The starting design was a nanobody modelled against a GFA family protein from Streptococcus, which it met with all three CDR loops and part of its framework.

Target sequence: MIKGSCLCGKVTYEVTELISPIVFCHCSFCRKASSTAFSANALVDLASFQLLSGQEALVIYESSPRKIRHYCKQCHSQLYHTKADMPGQLTLKLGTIDRCDQDLGKLERKHIHDEQTVPWLYSSKINI

Starting nanobody, numbered sequentially along the chain: EVQLVESGGGLVQPGRSLTLSCAASGSTSSDDTDGWYRQAPGKQRELVAAIYDEYTYYADSVKGRFTISRDNAKNSIYLQMNSLRPEDTALYYCARFHLRPPYLGYWGQGTQVTVSS

Modelled complex:
Amino acid sequence: MIKGSCLCGKVTYEVTELISPIVFCHCSFCRKASSTAFSANALVDLASFQLLSGQEALVIYESSPRKIRHYCKQCHSQLYHTKADMPGQLTLKLGTIDRCDQDLGKLERKHIHDEQTVPWLYSSKINI
Amino acid sequence: EVQLVESGGGLVQPGRSLTLSCAASGSTSSDDTDGWYRQAPGKQRELVAAIYDEYTYYADSVKGRFTISRDNAKNSIYLQMNSLRPEDTALYYCARFHLRPPYLGYWGQGTQVTVSS
Repeated sequence: MIKGSCLCGKVTYEVTELISPIVFCHCSFCRKASSTAFSANALVDLASFQLLSGQEALVIYESSPRKIRHYCKQCHSQLYHTKADMPGQLTLKLGTIDRCDQDLGKLERKHIHDEQTVPWLYSSKINI
Repeated sequence: EVQLVESGGGLVQPGRSLTLSCAASGSTSSDDTDGWYRQAPGKQRELVAAIYDEYTYYADSVKGRFTISRDNAKNSIYLQMNSLRPEDTALYYCARFHLRPPYLGYWGQGTQVTVSS
């Protein structure tokens, strides 16, 4: 069982488990949508995802054709995105997780869009 | 509000075919994602196939054997199941999900598919 929330706590959710590797996406869209050096994401089964509170606070941004990002309108945390070419699934933004019973250490990690990695990331003490 | 009613389940021999139907009622649009899920006894519910607009998804265990389709004019979703195997035995659910807030999912009551000799 995984439980998470937006920054202000208005939107809360639960989901059974992550069903994919943990993906670190370096593309500029993901960087700007998260305001971070890269986003950290994984897939979940849409049927196992349950909004516990704050459904009325969710707003969307279609950042590219076929891709819809879901945010809290109050604090602007991105909670997940959906893609038309992946029906029945959603991509969870892992920074929103508050509690996780799944052993995430067993999941594979993948970096994607490495060609768009910011040049200052690996000149620091952060090694991913 | 959306109501979903499944039909077409039954007992069949391995290797045979079935077509499941899901009649949806209430207001809807092509923005909805529709899916077929199944749950075998003692197992978790799993996604079998899903459709959104022209895009489809199939679980690896059913690729090449099952086909999902949607008829927007009839507000109906179908699952064509060919080359059925005993491991396909399950209660099959139709579900409809909005990709846009604030909606959650709608579920049917399920239709039983049993594959045995």

The binder's Thr33 in CDR1 and Ala50, Tyr52 and Tyr57 in CDR2 gathered around target Pro87, while Tyr55 lay against target Ala84 and Asp85. Target Ala47 was covered by Phe97 of CDR3 and the framework's Trp107 and Tyr37, the last also hydrogen bonding to target Asp45. Further along CDR3, Arg100 formed a salt bridge with target Glu62. All structures and shifts in binding described here were computed, and none was checked by experiment.

The first design carried T33I in CDR1, and predicted affinity fell sharply. Threonine had rested on target Pro87. Isoleucine is larger and lacks the hydroxyl, but the complex could not be modelled reliably, so no contact explained the loss.

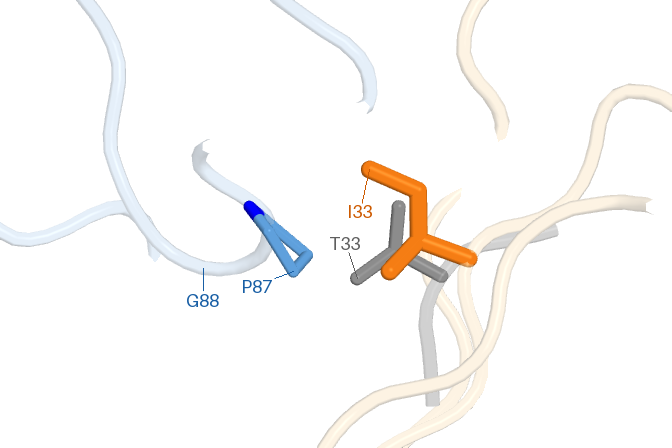
T33I beside target Pro87 and Gly88, with the old side chain gray, the new one orange and target residues blue. In every panel, a dashed line is a polar contact in that particular model; the text goes by what most predictions agree on, which may be fewer bonds.

I51W+F97H was also far inferior to the start by the score. Ile51 in CDR2 had only grazed target Pro87, whereas Phe97 had covered target Leu46 and Ala47. No dependable pose emerged. A polar imidazole may have suited that nonpolar patch poorly, or the tryptophan may have disturbed CDR2.

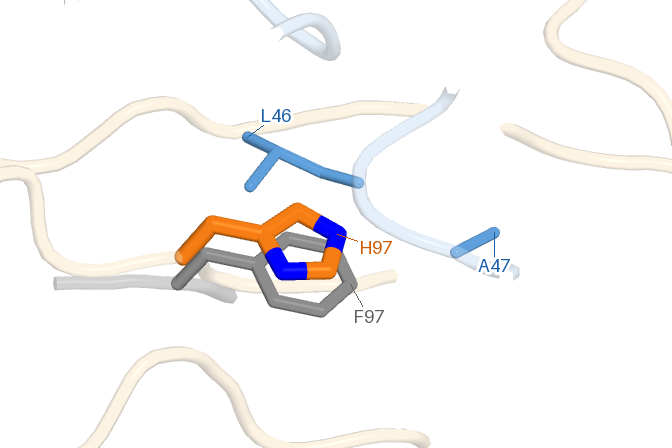
F97H with target Leu46 and Ala47.

With Y52H in CDR2, predicted affinity rose, making this the best design so far. Histidine kept the tyrosine's contacts with target Ala84 and Pro87 and added a hydrogen bond to target Arg66. The gain could have come from that bond, from the easier fit of a smaller ring between the target's loops, or from both.

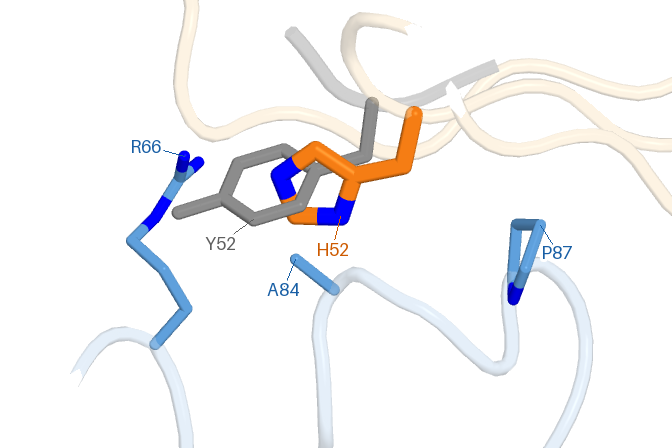
Y52H among target Arg66, Ala84 and Pro87.

Adding A50Y+T56W lowered predicted affinity greatly. In CDR2, Ala50 had sat directly against target Pro87, and Thr56 had scarcely reached it. The variant could not be placed with confidence, leaving crowding by the two large rings as a plausible guess.

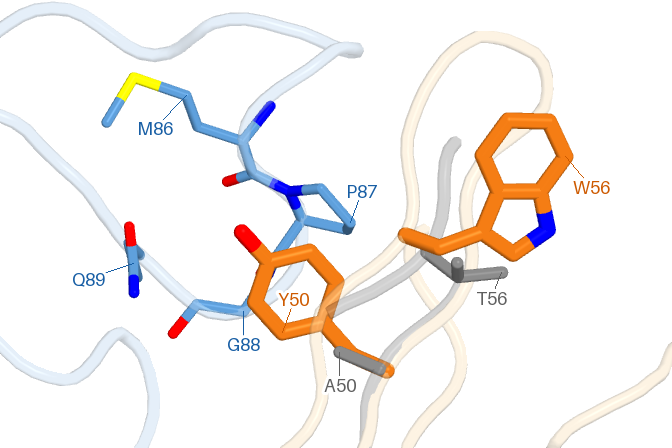
A50Y+T56W laid onto the earlier design's pose, near target Met86, Pro87, Gly88 and Gln89.

Y55T+Y57T scored far below the Y52H design. Both CDR2 tyrosines had touched target Pro87, and Tyr55 had also covered target Ala84 and Asp85. Short threonines probably could not span this loop as the rings did, although there was no trustworthy model to show it.

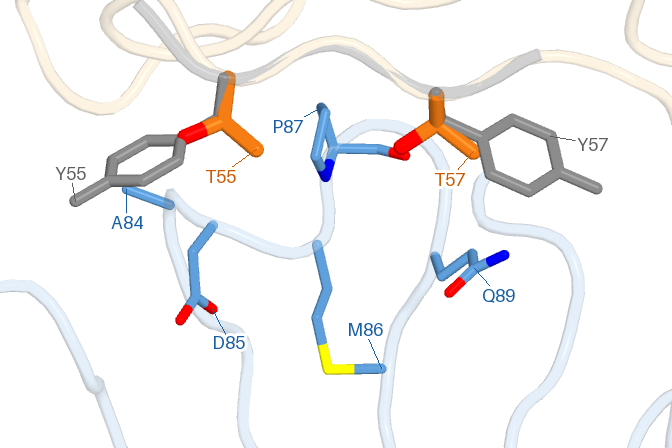
Y55T+Y57T superimposed on the earlier design's pose, along target Ala84, Asp85, Pro87 and Gln89.

H52A+P101A proved superior by the score, and both changes were carried forward. Ala52 gave up the hydrogen bond to target Arg66 and only brushed Ala84 and Pro87. In CDR3, Ala101 lost the proline's contact with target Ile60. Meanwhile the binder's Leu99 left target Leu46 for Lys83 and Ala84 and gained a backbone hydrogen bond to target Thr82. Removing the rigid proline may have let CDR3 settle against this strand, but neither change was tested alone.

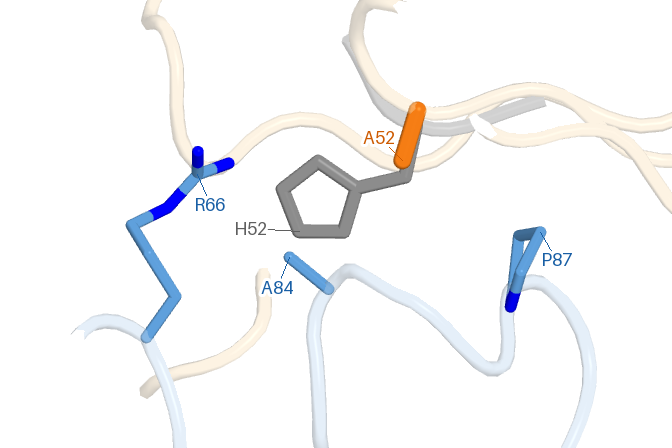
H52A with target Arg66, Ala84 and Pro87.

Predicted affinity fell steeply when L99F+Y103K was added in CDR3. Phe99 kept the leucine's packing and reached target Arg66 and Ile68, but lost its backbone hydrogen bonds to target His70 and Thr82. Tyr103 had lain across target Phe49, Leu51, Gln55 and Leu58, of which lysine retained only Gln55. CDR1 also lost its bonds to target Arg66. The added packing apparently could not repay the loss of both polar anchors and nonpolar cover.

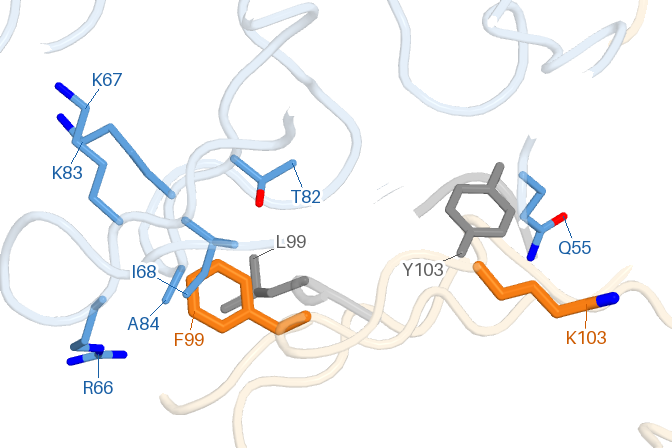
L99F+Y103K with target Gln55, Arg66, Ile68, Thr82 and Lys83.

S30D+T33I in CDR1 brought a large rise in predicted affinity and became the best design so far. Asp30 preserved the serine's backbone hydrogen bond to target Arg66 and placed a negative charge near it. Ile33 bridged target Pro87 and Leu46, where threonine had touched only the proline. Binder Asp53 gained contact with target Ala84, and Leu99 shifted from target His70 and Ala84 toward Arg66 and Ile68. Since T33I alone had fared badly in the starting design, its effect seemed to depend on Asp30, on the intervening changes, or on both.

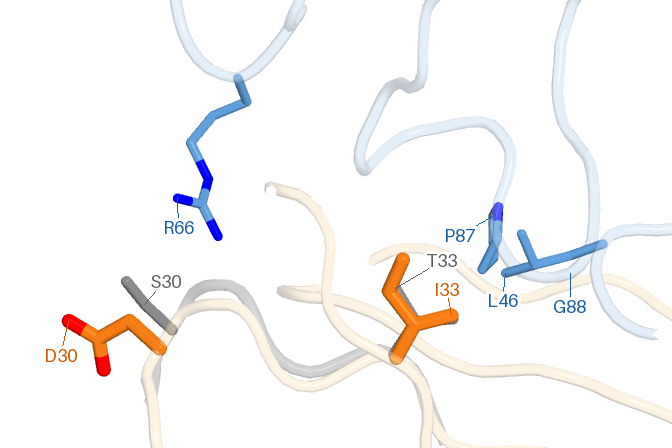
S30D+T33I near target Leu46, Arg66, Pro87 and Gly88.

Against this design, L99D was far inferior by the score. Aspartate formed a salt bridge with target Arg66 and backbone hydrogen bonds to His70 and Thr82, but lacked the leucine's packing against target Thr82 and Lys83. The binder's Asp31 also lost its own salt bridge to that arginine. The new charge thus appeared to displace an existing partner, while probably paying a penalty for shedding water at a site suited to a hydrocarbon.

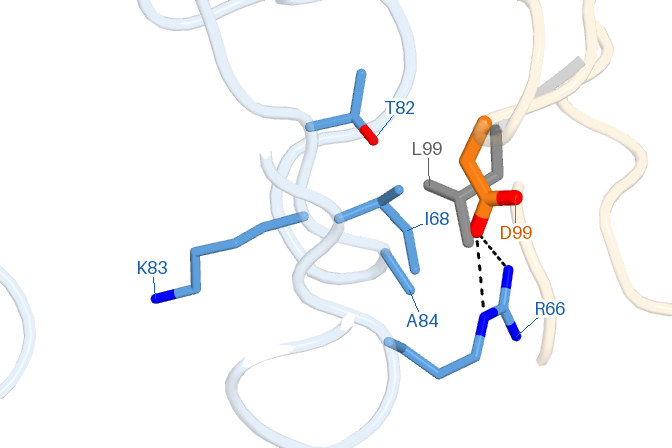
L99D among target Arg66, Ile68, Thr82, Lys83 and Ala84.

R100Y+P102F in CDR3 caused a large drop in predicted affinity. Tyr100 still lay on target Ile60 and Ile68, but offered Glu62 a hydrogen bond in place of a salt bridge. Pro102 had nestled among target His70, Tyr80, Thr82 and Leu90; phenylalanine lost His70 and Thr82 and reached Leu46. Either the missing charge pair or the altered fit against the strands could have been responsible.

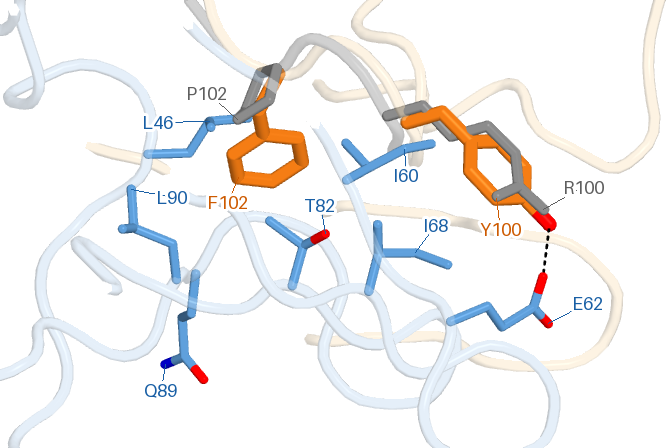
R100Y+P102F with target Leu46, Ile60, Glu62, Ile68, Thr82 and Leu90.

Y57W left predicted affinity essentially unchanged and was not retained. Tryptophan kept the tyrosine's contact with target Gln89 and extended to Pro87. This CDR2 position seemed to have room for a larger aromatic ring without profiting from it.

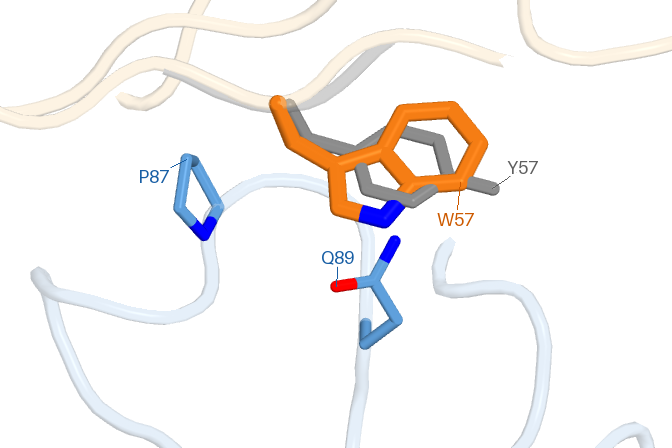
Y57W beside target Pro87 and Gln89.

The design with L99V+Y103V scored far below the best so far. Val99 no longer packed against target Arg66, Ile68 or Lys83. Val103 left the patch around target Phe49 and Leu51 for Leu46 and Tyr80, while binder Pro102 moved toward target Gln55 and Leu58. The short, branched side chains apparently could not hold CDR3 in its former seat.

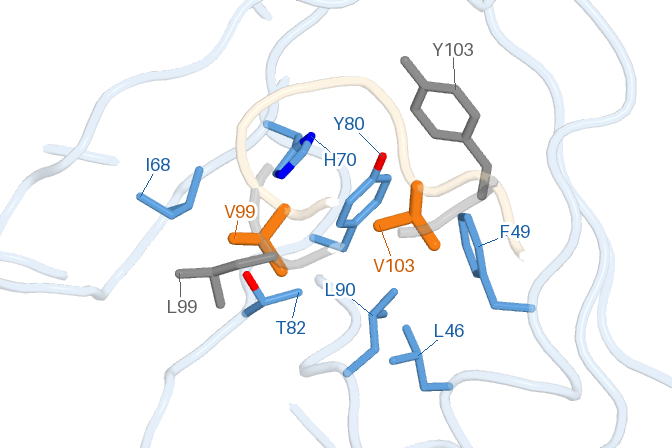
L99V+Y103V with target Leu46, Phe49, Ile68, His70, Tyr80 and Thr82.

With A52Y+R100H, predicted affinity again fell sharply. His100 stayed on target Ile60 and Ile68 but made no salt bridge to Glu62. Tyr52 added packing against target Arg66 and Pro87, and the arginine exchanged its bonds to binder Asp30 and Asp31 for a salt bridge with binder Glu54. Both the lost charge pair and this rearrangement were plausible costs.

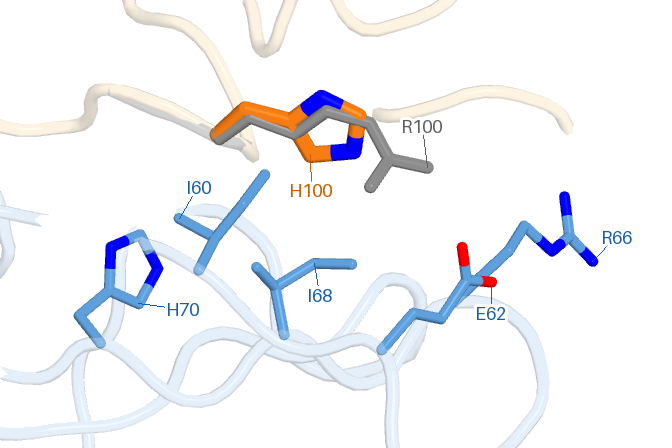
R100H near target Ile60, Glu62, Arg66, Ile68 and His70.

F97V+L99Y was likewise far inferior by the score, and its position on the target remained uncertain. Valine may have been too small to cover target Leu46 and Ala47 as Phe97 had, and tyrosine too bulky for the leucine's place between target Ile68 and Thr82.

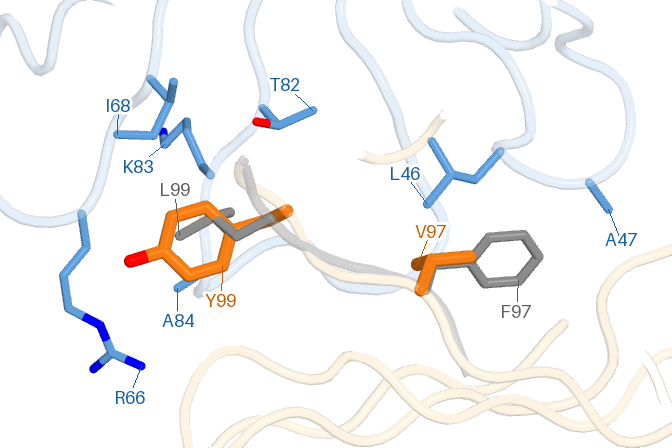
F97V+L99Y with target Leu46, Ala47, Arg66, Ile68 and Thr82.

Y57P+L99S produced a steep decline in predicted affinity. Pro57 touched target Pro87 instead of Gln89. Ser99 hardly reached target Ile68 and Thr82 and lacked the backbone hydrogen bond, and CDR1 lost its bonds to target Arg66. The result agreed with a need for leucine at binder position 99, though proline might also have distorted CDR2.

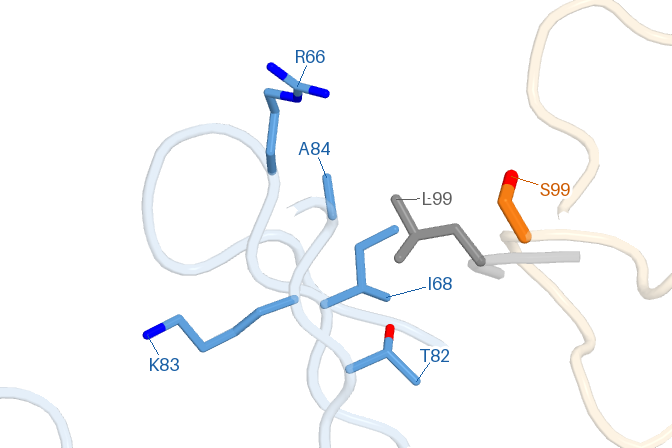
L99S among target Arg66, Ile68, Thr82, Lys83 and Ala84.

A52Y+D53I in CDR2 was inferior to the best design so far by the score. Where alanine had touched only target Ala84, Tyr52 also met Pro87 and hydrogen bonded to Arg66. Ile53 lay against that arginine but could not replace the aspartate's salt bridge, and the one from binder Asp31 disappeared too. As in the other A52Y design, binder Ile33 lost target Leu46, suggesting that the ring made its contacts at its neighbours' expense.

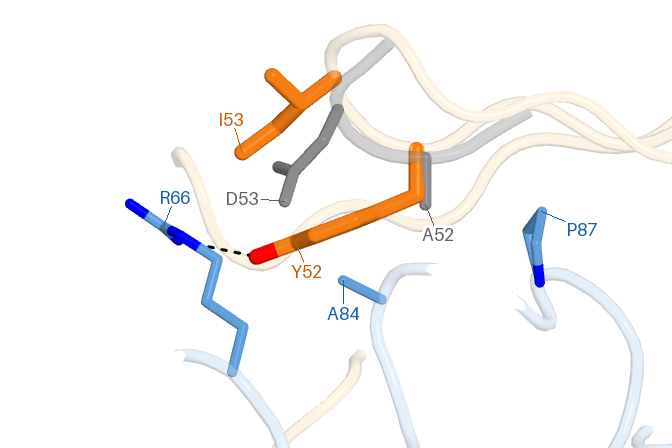
A52Y+D53I with target Arg66, Ala84 and Pro87.

The best design overall was therefore the one obtained with S30D+T33I. It differed from the start by S30D+T33I+Y52A+P101A, had a confidently modelled interface and was far higher in predicted affinity.

Final sequence: EVQLVESGGGLVQPGRSLTLSCAASGSTSDDDIDGWYRQAPGKQRELVAAIADEYTYYADSVKGRFTISRDNAKNSIYLQMNSLRPEDTALYYCARFHLRAPYLGYWGQGTQVTVSS

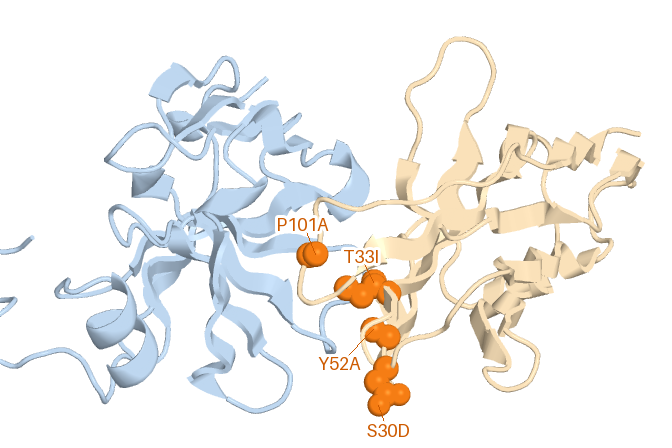
The final complex, with the target pale blue, the binder pale orange and side chains that differ from the start as orange spheres.

For this target, the predictions favored a CDR3 fitted closely to the strands. That meant leucine at 99, with its backbone bonded to target Thr82; arginine at 100, paired with target Glu62; compact proline at 102; and tyrosine at 103, across target Phe49, Leu51 and Leu58. Of these, only Leu99 was tested by a single change. The preferred design also surrounded target Arg66 with the backbone of Asp30 and the carboxylates of Asp31 and Asp53. It covered target Leu46 and Ala47 with Phe97, and met the loop around target Pro87 with small residues at 50 and 52 and aromatic rings at 55 and 57. Ala52, Ala101, Asp30 and Ile33 were favored in combination, with no evidence that any would help alone.

The predictions disfavored designs that put charged, aromatic or shorter residues at binder position 99, removed the charge at 100, stripped the rings from 55, 97 or 103, or added bulk at 50 and 52. New contacts were a poor guide to improvement when they came at the cost of the existing network around target Arg66.